Side-chain substitutions in a minibinder against a bacterial Hsp90 ATPase activator family protein

The starting design is a 73-residue helical minibinder, modelled with its N-terminus tucked into a largely hydrophobic pocket of a bacterial Activator of Hsp90 ATPase 1 family protein. The structures and binding effects described here may be plausible, but all are computed rather than measured.

Target sequence: MSSADATDATEDLVISRVIHAPVEQVWRAWSESDYVMRWWGPRQFTCPSAEMDFREGGTSLVAMRAPMEFGGGDTYNTWTYQRIVPSREIEYVLEFADKTGVKVDPAEVGMPPDMPAAMRNLVVLEDLGDGRTEVTITEFDWPVGQLREMSRMGMQQCFDKMAEIFEK

Starting design: MNTEMVPFLLKTARKLYDESESIEEALKKLDELLEKAGYTKEERKIIINFARKELPKYQEELAKKTGIGGKKR

Structure prediction before any mutation:
């Protein structure tokens, strides 16, 4: 039995957002390159490329570009799909990569030592029945700390962009 | 997981620290940069808290390599 006070505690990070679009359209935001490129990236960052291999066992390679206020430059990660239930669930592992998709240690791309090298993600889409979809992402077993809060903020900002795709 | 801004944030914070007399001065400059870039107050708190924990580590690294970092607060 581990102590909660002085250990390397982990918690899932769970973020939900209601998107004003039918579930089939929100699915495209996770499966199609031109949609991913519109929402992947926190505030002021852009996604200059997304090479999607959206199938169980497939690996997508997605880029993120820093704005010039942060000196510019690109980073890459891979999304390797463990399970895909069409229009309902996407389970994947996110890892850091170079521009060719080869796995790199987080430290090689400037992350602090406590950054997880791989993150299991579960995305669930719930059809709300009125032209809206609730998207929930779970990032499993996050070490409690400031990096987890950075991911929360970054993913919330991504969801802001995703919501904007479907706003008129 | 979206932590892709972290390496760029660290690079920026370290640059601002190199140009500052103290960690607190660097954090103030970082906050101003983030505000100009459109980050909300709540977002800036998260980012600044992260930088506040990371800049002392950078300061320590500089002190080991050059001795320069030991002259700043």
């Amino acid at each position: 039995m581990s102590s909660a006070d002085a250990t390397d505690a982990t918690e899932d990070l769970v973020i939900s957002r209601v998107i004003h679009a039918p579930v089939e359209q929100v699915w495209r935001a996770w499966s199609e390159s031109d949609y991913v490129m519109r929402w992947w990236g926190p505030r002021q960052f852009t996604c200059p490329s997304a090479e999607m291999d959206f199938r169980e066992g497939g690996t997508s390679l997605v880029a993120m570009r820093a704005p010039m206020e942060f000196g510019g430059g690109d980073t890459y990660n891979t999304w390797t799909y463990q399970r895909i239930v069409p229009s309902r669930e996407i389970e994947y592992v996110l890892e850091f990569a170079d521009k060719t998709g080869v796995k790199v240690d987080p430290a090689e791309v400037g992350m602090p030592p406590d950054m997880p090298a791989a993150m299991r993600n579960l995305v669930v889409l719930e059809d709300l029945g009125d032209g809206r979809t609730e998207v929930t992402i779970t990032e499993f077993d996050w070490p409690v700390g400031q990096l987890r809060e950075m991911s929360r903020m970054g993913m919330q900002q991504c969801f802001d962009k995703m919501a904007e795709i479907f706003e008129k | 997981m979206n932590t892709e801004m972290v390496p760029f944030l660290l690079k920026t914070a370290r640059k601002l620290y190199d140009e500052s007399e103290s960690i607190e001065e660097a954090l103030k400059k970082l906050d101003e940069l983030l505000e100009k870039a459109g980050y909300t107050k709540e977002e800036r708190k998260i980012i600044i808290n992260f930088a506040r924990k990371e800049l002392p580590k950078y300061q320590e690294e500089l002190a080991k390599k050059t001795g320069i970092g030991g002259k700043k607060r």

Substitutions always refer to the binder, while residues with three-letter names belong to the target unless assigned to the binder. The binder's first helix lies between Phe45 and the stretch from Val109 to Pro112. Its second helix meets Phe70, and its third runs along the target helix bearing Gln146, Met150 and Met153. Each candidate is made from, and compared with, the best design so far, called the working design.

The first candidate changes methionine 1 to serine and asparagine 2 to alanine. The methionine rests against Leu94, Phe96, Met119 and Trp142, and the asparagine against Trp40, Gly154, Met155 and Cys158. Computed binding goes up, and this becomes the working design. The serine only grazes the pocket, the alanine stays against Gly154 and Met155, and binder Met5 and Leu9 reach Met153 and Phe70 respectively. Smaller residues may let the terminus settle more comfortably, although neither substitution can be credited alone.

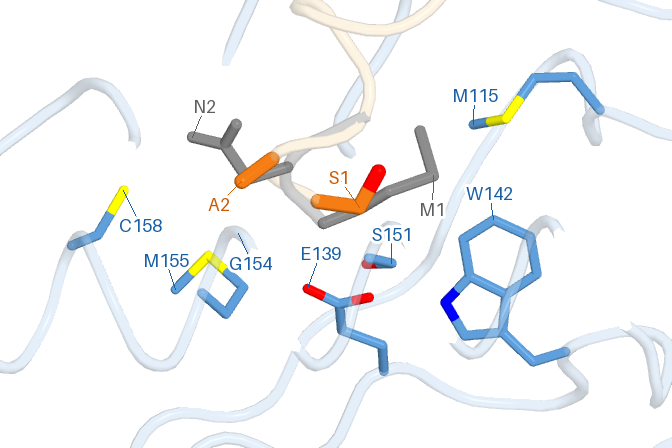
Methionine 1 to serine and asparagine 2 to alanine near Trp142, Gly154 and Met155, with old side chains gray, new ones orange and target residues blue. Dashes in these pictures mark polar contacts in a single prediction; the text goes by what most predictions agree on, which may be fewer bonds.

Next, serine 1 to histidine is paired with isoleucine 47 to phenylalanine, whose original side chain lies on Met150 and Met153. Predicted binding is weaker. The histidine fills the space by Leu94, Phe96 and Trp142, and the phenylalanine keeps both methionine contacts, but binder Met5 loses Met153 and binder Ile46 loses Met150. Either ring may be bulky enough to displace neighboring packing.

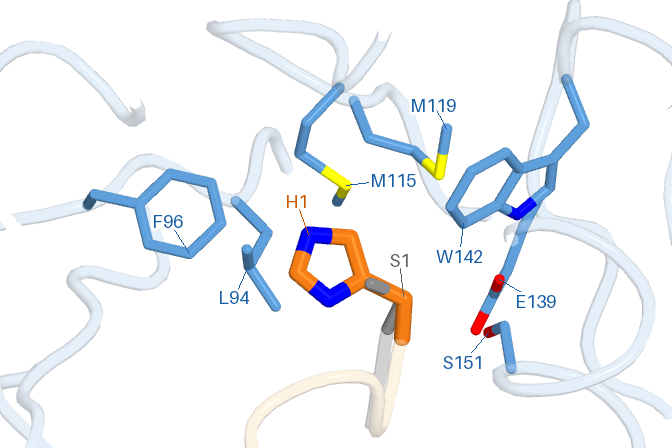
Serine 1 to histidine, with Leu94, Phe96 and Trp142.

Methionine 5 to glutamine and phenylalanine 8 to tyrosine alter the first helix. The methionine touches Pro42, Phe45, Met150 and Met153, while the phenylalanine covers Phe45, Ala66 and Gly72 through Thr75. The candidate ranks about level and is set aside. The glutamine loses both methionines and the tyrosine hydrogen-bonds to Thr75 and the Gly73 backbone, so polar gains may offset lost packing.

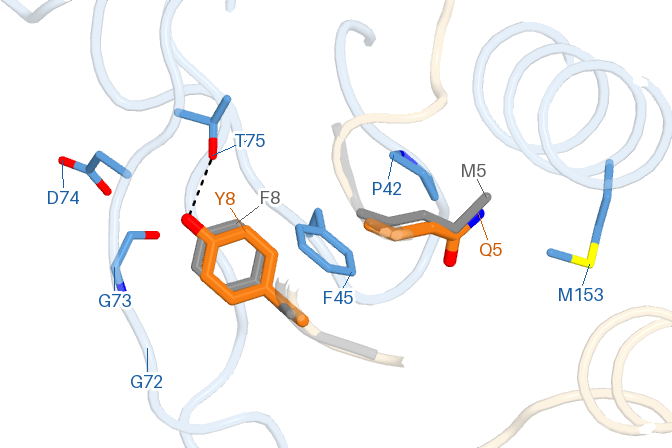
Methionine 5 to glutamine and phenylalanine 8 to tyrosine, with Phe45, Gly73 and Thr75.

Glycine 38 to glutamate and asparagine 49 to leucine replace residues that merely brush Arg43 and Gln146, respectively. Computed binding holds steady. The leucine settles against Gln146, but the glutamate only skims Arg43 and Gln44 and forms no salt bridge. Both positions are probably too peripheral to matter much.

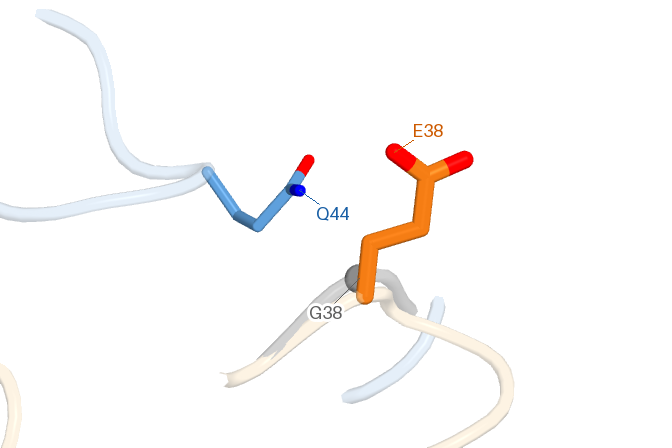
Glycine 38 to glutamate, beside Gln44.

Another candidate combines glutamate 4 to lysine with alanine 37 to aspartate. The glutamate contacts Met64 and Thr75 and hydrogen-bonds to Asn77, while the alanine's backbone bonds to Gln44. The pair is expected to reduce affinity. The lysine keeps the Asn77 bond but extends toward hydrophobic Phe96, and the aspartate lands close to Glu69. Repulsion between these acids is a likely cost, as is a charge in the pocket.

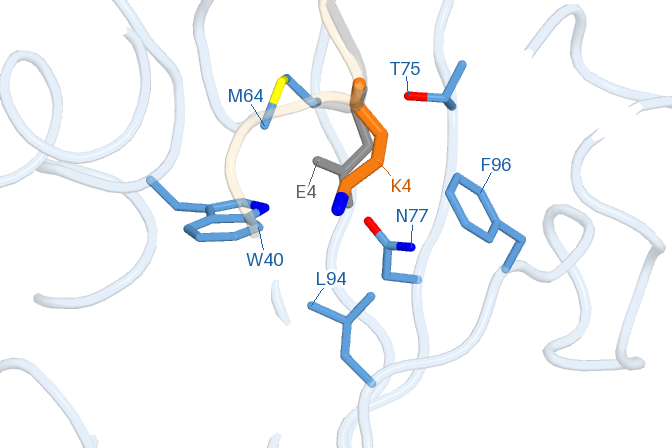
Glutamate 4 to lysine, with Met64, Asn77 and Phe96.

The same residues, with their hydrogen bonds to Asn77 and Gln44, are then changed by glutamate 4 to glycine and alanine 37 to leucine. Predicted binding is stronger, and both substitutions enter the working design. The leucine keeps the backbone bond and lies against Gln44, Glu69 and Phe70. The glycine makes little contact, but binder Ala2 now reaches Trp40, while binder Met5 loses Met153. The gain may come from covering Phe70, from removing a charge from the pocket, or from both.

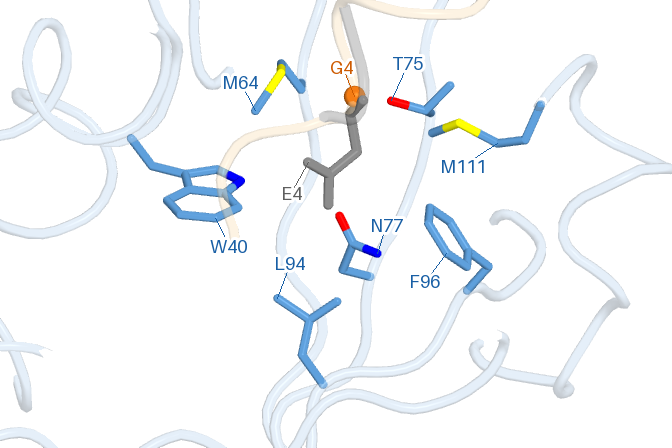
Glutamate 4 to glycine, with Met64, Thr75 and Asn77.

Methionine 5 to histidine and phenylalanine 8 to histidine replace the side chains on Pro42, Phe45 and Met150 and along the Gly72 stretch. The ranking is essentially unchanged. Both rings still touch Phe45, and they hydrogen-bond to the backbones of Met150 and Gly72 respectively. Exposed backbone nearby may be what makes polar side chains acceptable here.

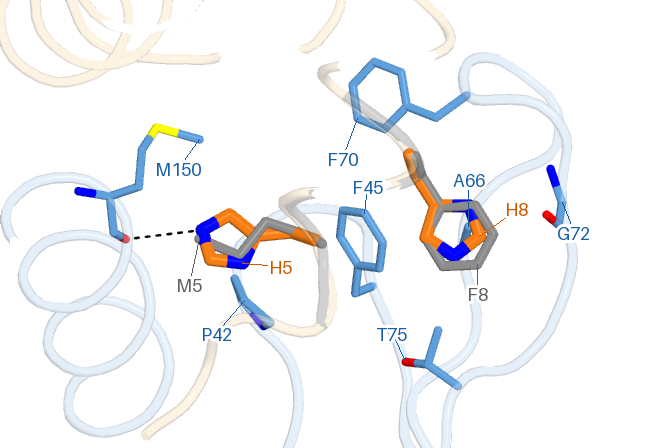
Methionine 5 to histidine and phenylalanine 8 to histidine, with Phe45, Gly72 and Met150.

Glycine 4 to isoleucine is tried with leucine 34 to methionine. The glycine lies loosely by Met64 and Thr75, and the leucine sits on Phe70. Computed binding goes down. The methionine retains Phe70 and the isoleucine presses against Met64 and Thr75 through Asn77, but binder Ala2 loses Trp40 and binder Met5 trades Met150 for Met153. The branched side chain may push the terminus out of place, though the methionine could also contribute.

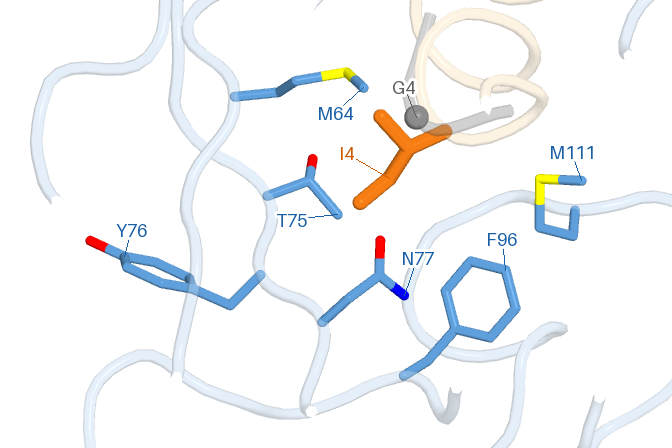
Glycine 4 to isoleucine, with Met64, Thr75, Tyr76 and Asn77.

Glycine 4 to serine accompanies phenylalanine 8 to alanine, which removes the ring spanning Phe45, Ala66 and the Gly72 stretch. Little change in affinity is predicted. The serine fits against Met64 and Thr75 and hydrogen-bonds to Asn77, while the alanine touches only Phe45. Position 4 apparently accepts a small side chain, and the ring may matter less than its broad footprint suggests.

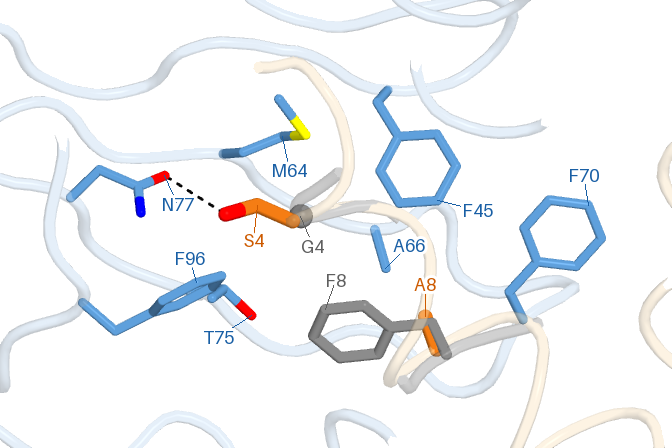
Glycine 4 to serine and phenylalanine 8 to alanine, with Phe45, Thr75 and Asn77.

Serine 1 to glycine and leucine 33 to phenylalanine change a light pocket contact and a neighbor of Phe70. This candidate ranks alongside the working design. The glycine's backbone bonds to Glu139 and Ser151, suggesting that position 1 needs no side chain. The phenylalanine adds Glu69, but binder Thr12 loses Phe70, so the packing may simply be redistributed.

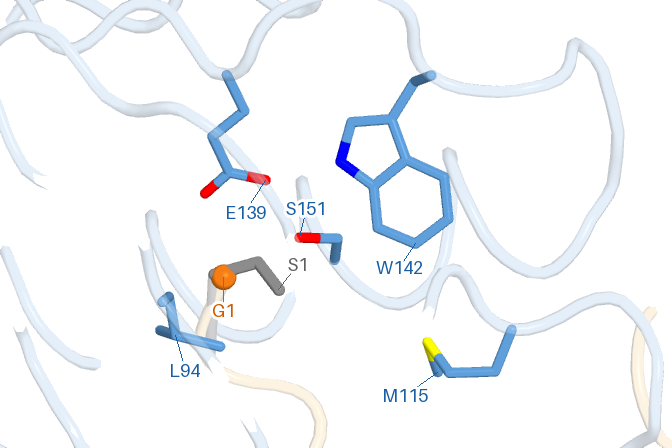
Serine 1 to glycine, with Glu139, Trp142 and Ser151.

In the third helix, glutamate 43 to glutamine is combined with isoleucine 46 to histidine. The glutamate touches Met153, forms a salt bridge with Arg43 and hydrogen-bonds to Gln157; the isoleucine lies on Glu149, Met150 and Met153. The candidate ranks worse. The glutamine keeps only Met153, the histidine makes scant contact, and binder Tyr39 lets go of Arg43. Losing polar links and hydrophobic packing together probably loosens this side of the interface.

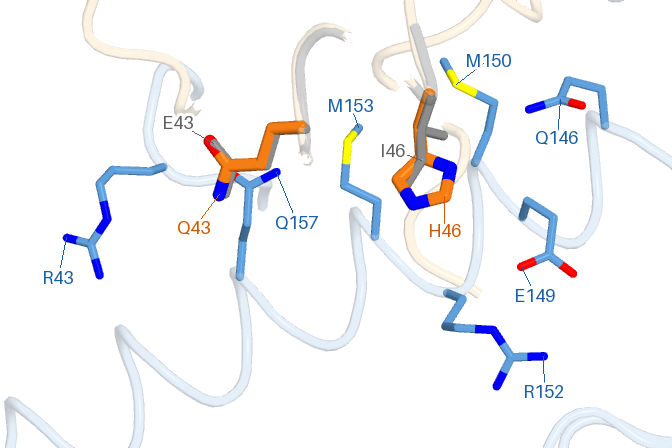
Glutamate 43 to glutamine and isoleucine 46 to histidine, with Arg43, Met150, Met153 and Gln157.

Leucine 9 to valine and isoleucine 46 to valine shorten side chains facing Phe70 and the Met150 helix, respectively. Predicted binding stays much the same. The valine at 9 scarcely reaches Phe70, though binder Phe8 picks up that contact. The valine at 46 keeps Glu149, Met150 and Met153, so a shorter branched side chain seems sufficient.

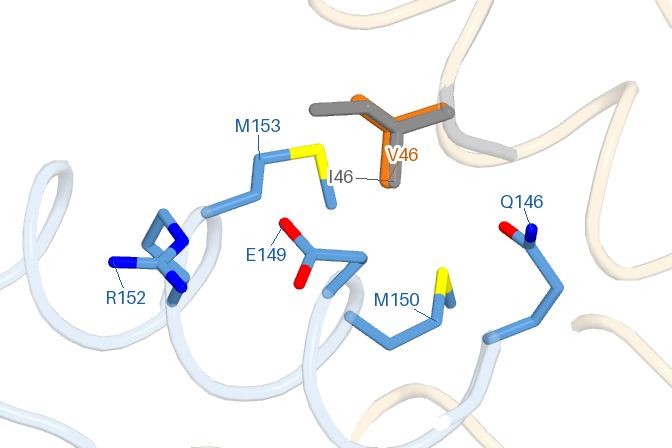
Isoleucine 46 to valine, with Glu149, Met150 and Met153.

Methionine 5 to glutamine returns, now with isoleucine 46 to threonine; both original residues touch Met150. No appreciable effect on affinity is expected. The glutamine retains only Pro42 and Phe45, while the threonine keeps the same packing partners as the isoleucine. A compact branched shape may count for more at position 46 than strict hydrophobicity.

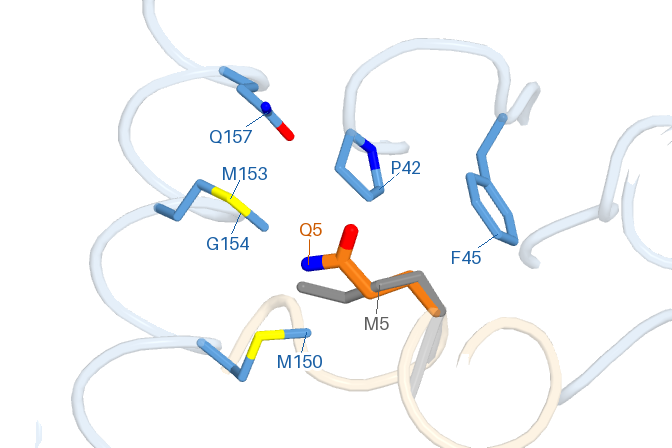
Methionine 5 to glutamine, with Pro42, Phe45 and Met150.

Leucine 33 to tyrosine and glutamate 43 to aspartate alter a Phe70 contact and the link to Arg43 and Gln157. Computed binding barely moves. The tyrosine stays on Phe70 and bonds to the Glu69 backbone. The aspartate loses the salt bridge but keeps Met153 and the Gln157 hydrogen bond. The bridge thus appears dispensable, unless the tyrosine compensates for it.

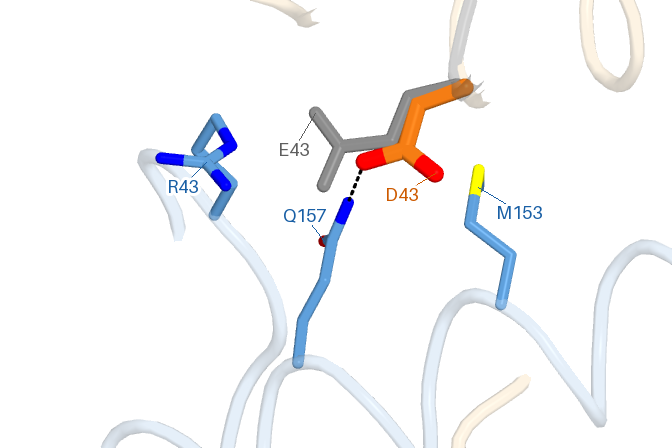
Glutamate 43 to aspartate, with Arg43, Met153 and Gln157.

Serine 1 to asparagine, at the lightly touched pocket, is joined by phenylalanine 8 to alanine, beside Phe45 and the Gly72 stretch. The candidate ranks neither better nor worse. The asparagine takes over Trp40, Gly154 and Met155 from binder Ala2, which suggests that the terminus can shift to accommodate it. The alanine again keeps only Phe45.

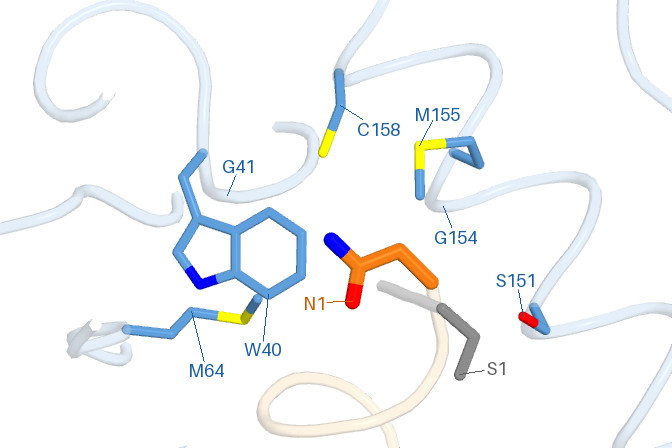
Serine 1 to asparagine, with Trp40, Gly154 and Met155.

Phenylalanine 8 to histidine revisits the ring on Phe45 and Ala66, together with lysine 72 to glutamate, in a tail with no stable target contact. Predicted binding is comparable. The histidine keeps those neighbors and hydrogen-bonds to Thr75 and the Gly72 backbone, perhaps making up for reduced packing. The glutamate remains clear of the target.

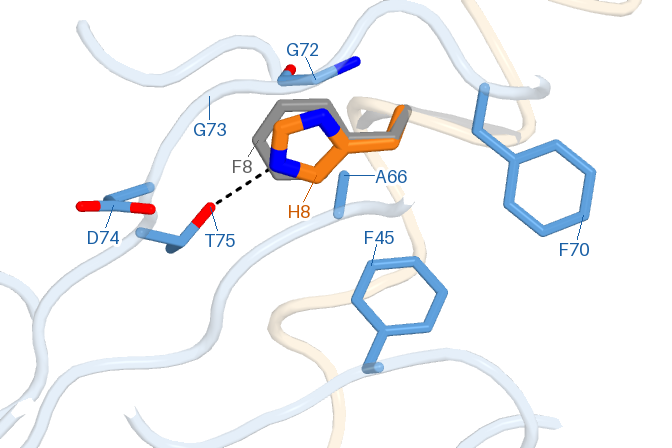
Phenylalanine 8 to histidine, with Phe45, Gly72 and Thr75.

Leucine 34 to alanine and glutamate 43 to proline replace a residue on Phe70 and the partner of Arg43 and Gln157. The substitutions are expected to reduce affinity. The alanine no longer reaches the target, the proline touches only Met153, and binder Ile47 loses Met150. Either loss could be responsible, and proline may also disturb the third helix.

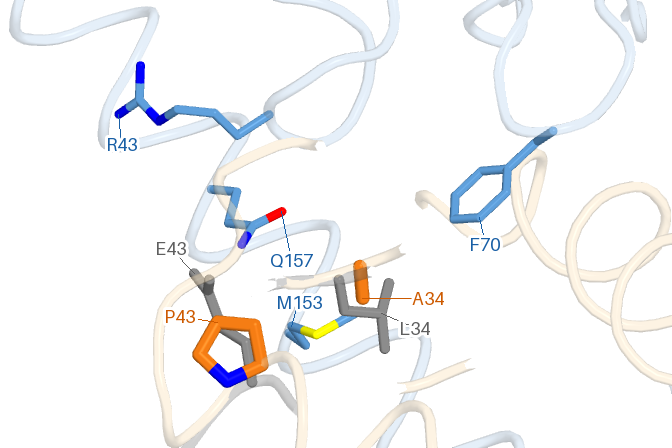
Leucine 34 to alanine and glutamate 43 to proline, with Arg43, Phe70 and Gln157.

The best design overall carries methionine 1 to serine, asparagine 2 to alanine, glutamate 4 to glycine and alanine 37 to leucine. It ranks far better than the starting design, and its interface is predicted with confidence.

Final design: SATGMVPFLLKTARKLYDESESIEEALKKLDELLEKLGYTKEERKIIINFARKELPKYQEELAKKTGIGGKKR

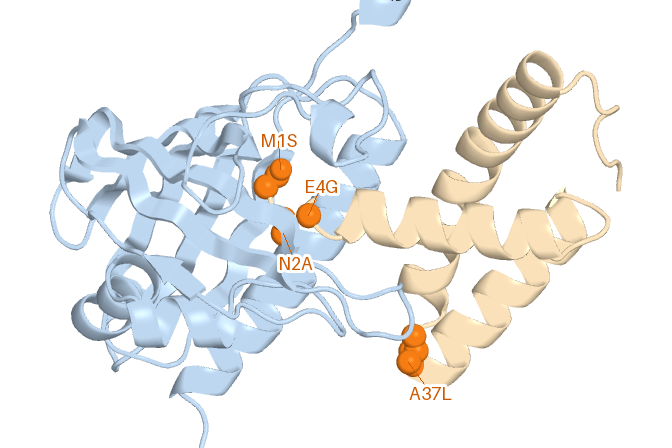
The final complex, with the target pale blue, the binder pale orange and side chains that differ from the start as orange spheres.

Because substitutions come in pairs, the preferences of single positions remain inferences. In the target's pocket, the predictions favor modest, uncharged residues: serine, glycine or asparagine at binder position 1, alanine at 2, and glycine or serine at 4. They also favor hydrophobic cover for Phe70, with leucine at 34 and 37 and leucine or an aromatic residue at 33. Along the Met150 helix, they favor a compact branched residue at 46, isoleucine at 47, and an acid at 43 that can hydrogen-bond to Gln157. Binder Thr3, Val6, Pro7 and Phe50 form the remaining packing core and Tyr39 holds Arg43, though none of these is varied. Positions 5 and 8 tolerate polar replacements, and 8 even alanine.

The features to avoid are those seen in candidates with weaker predicted binding: bulky residues at 1 or 4, an acid at 37 beside Glu69, rings at 46 or 47, replacement of leucine 34, and loss of the acid at 43. In these models, filling more of the pocket matters less than letting the whole binder sit well.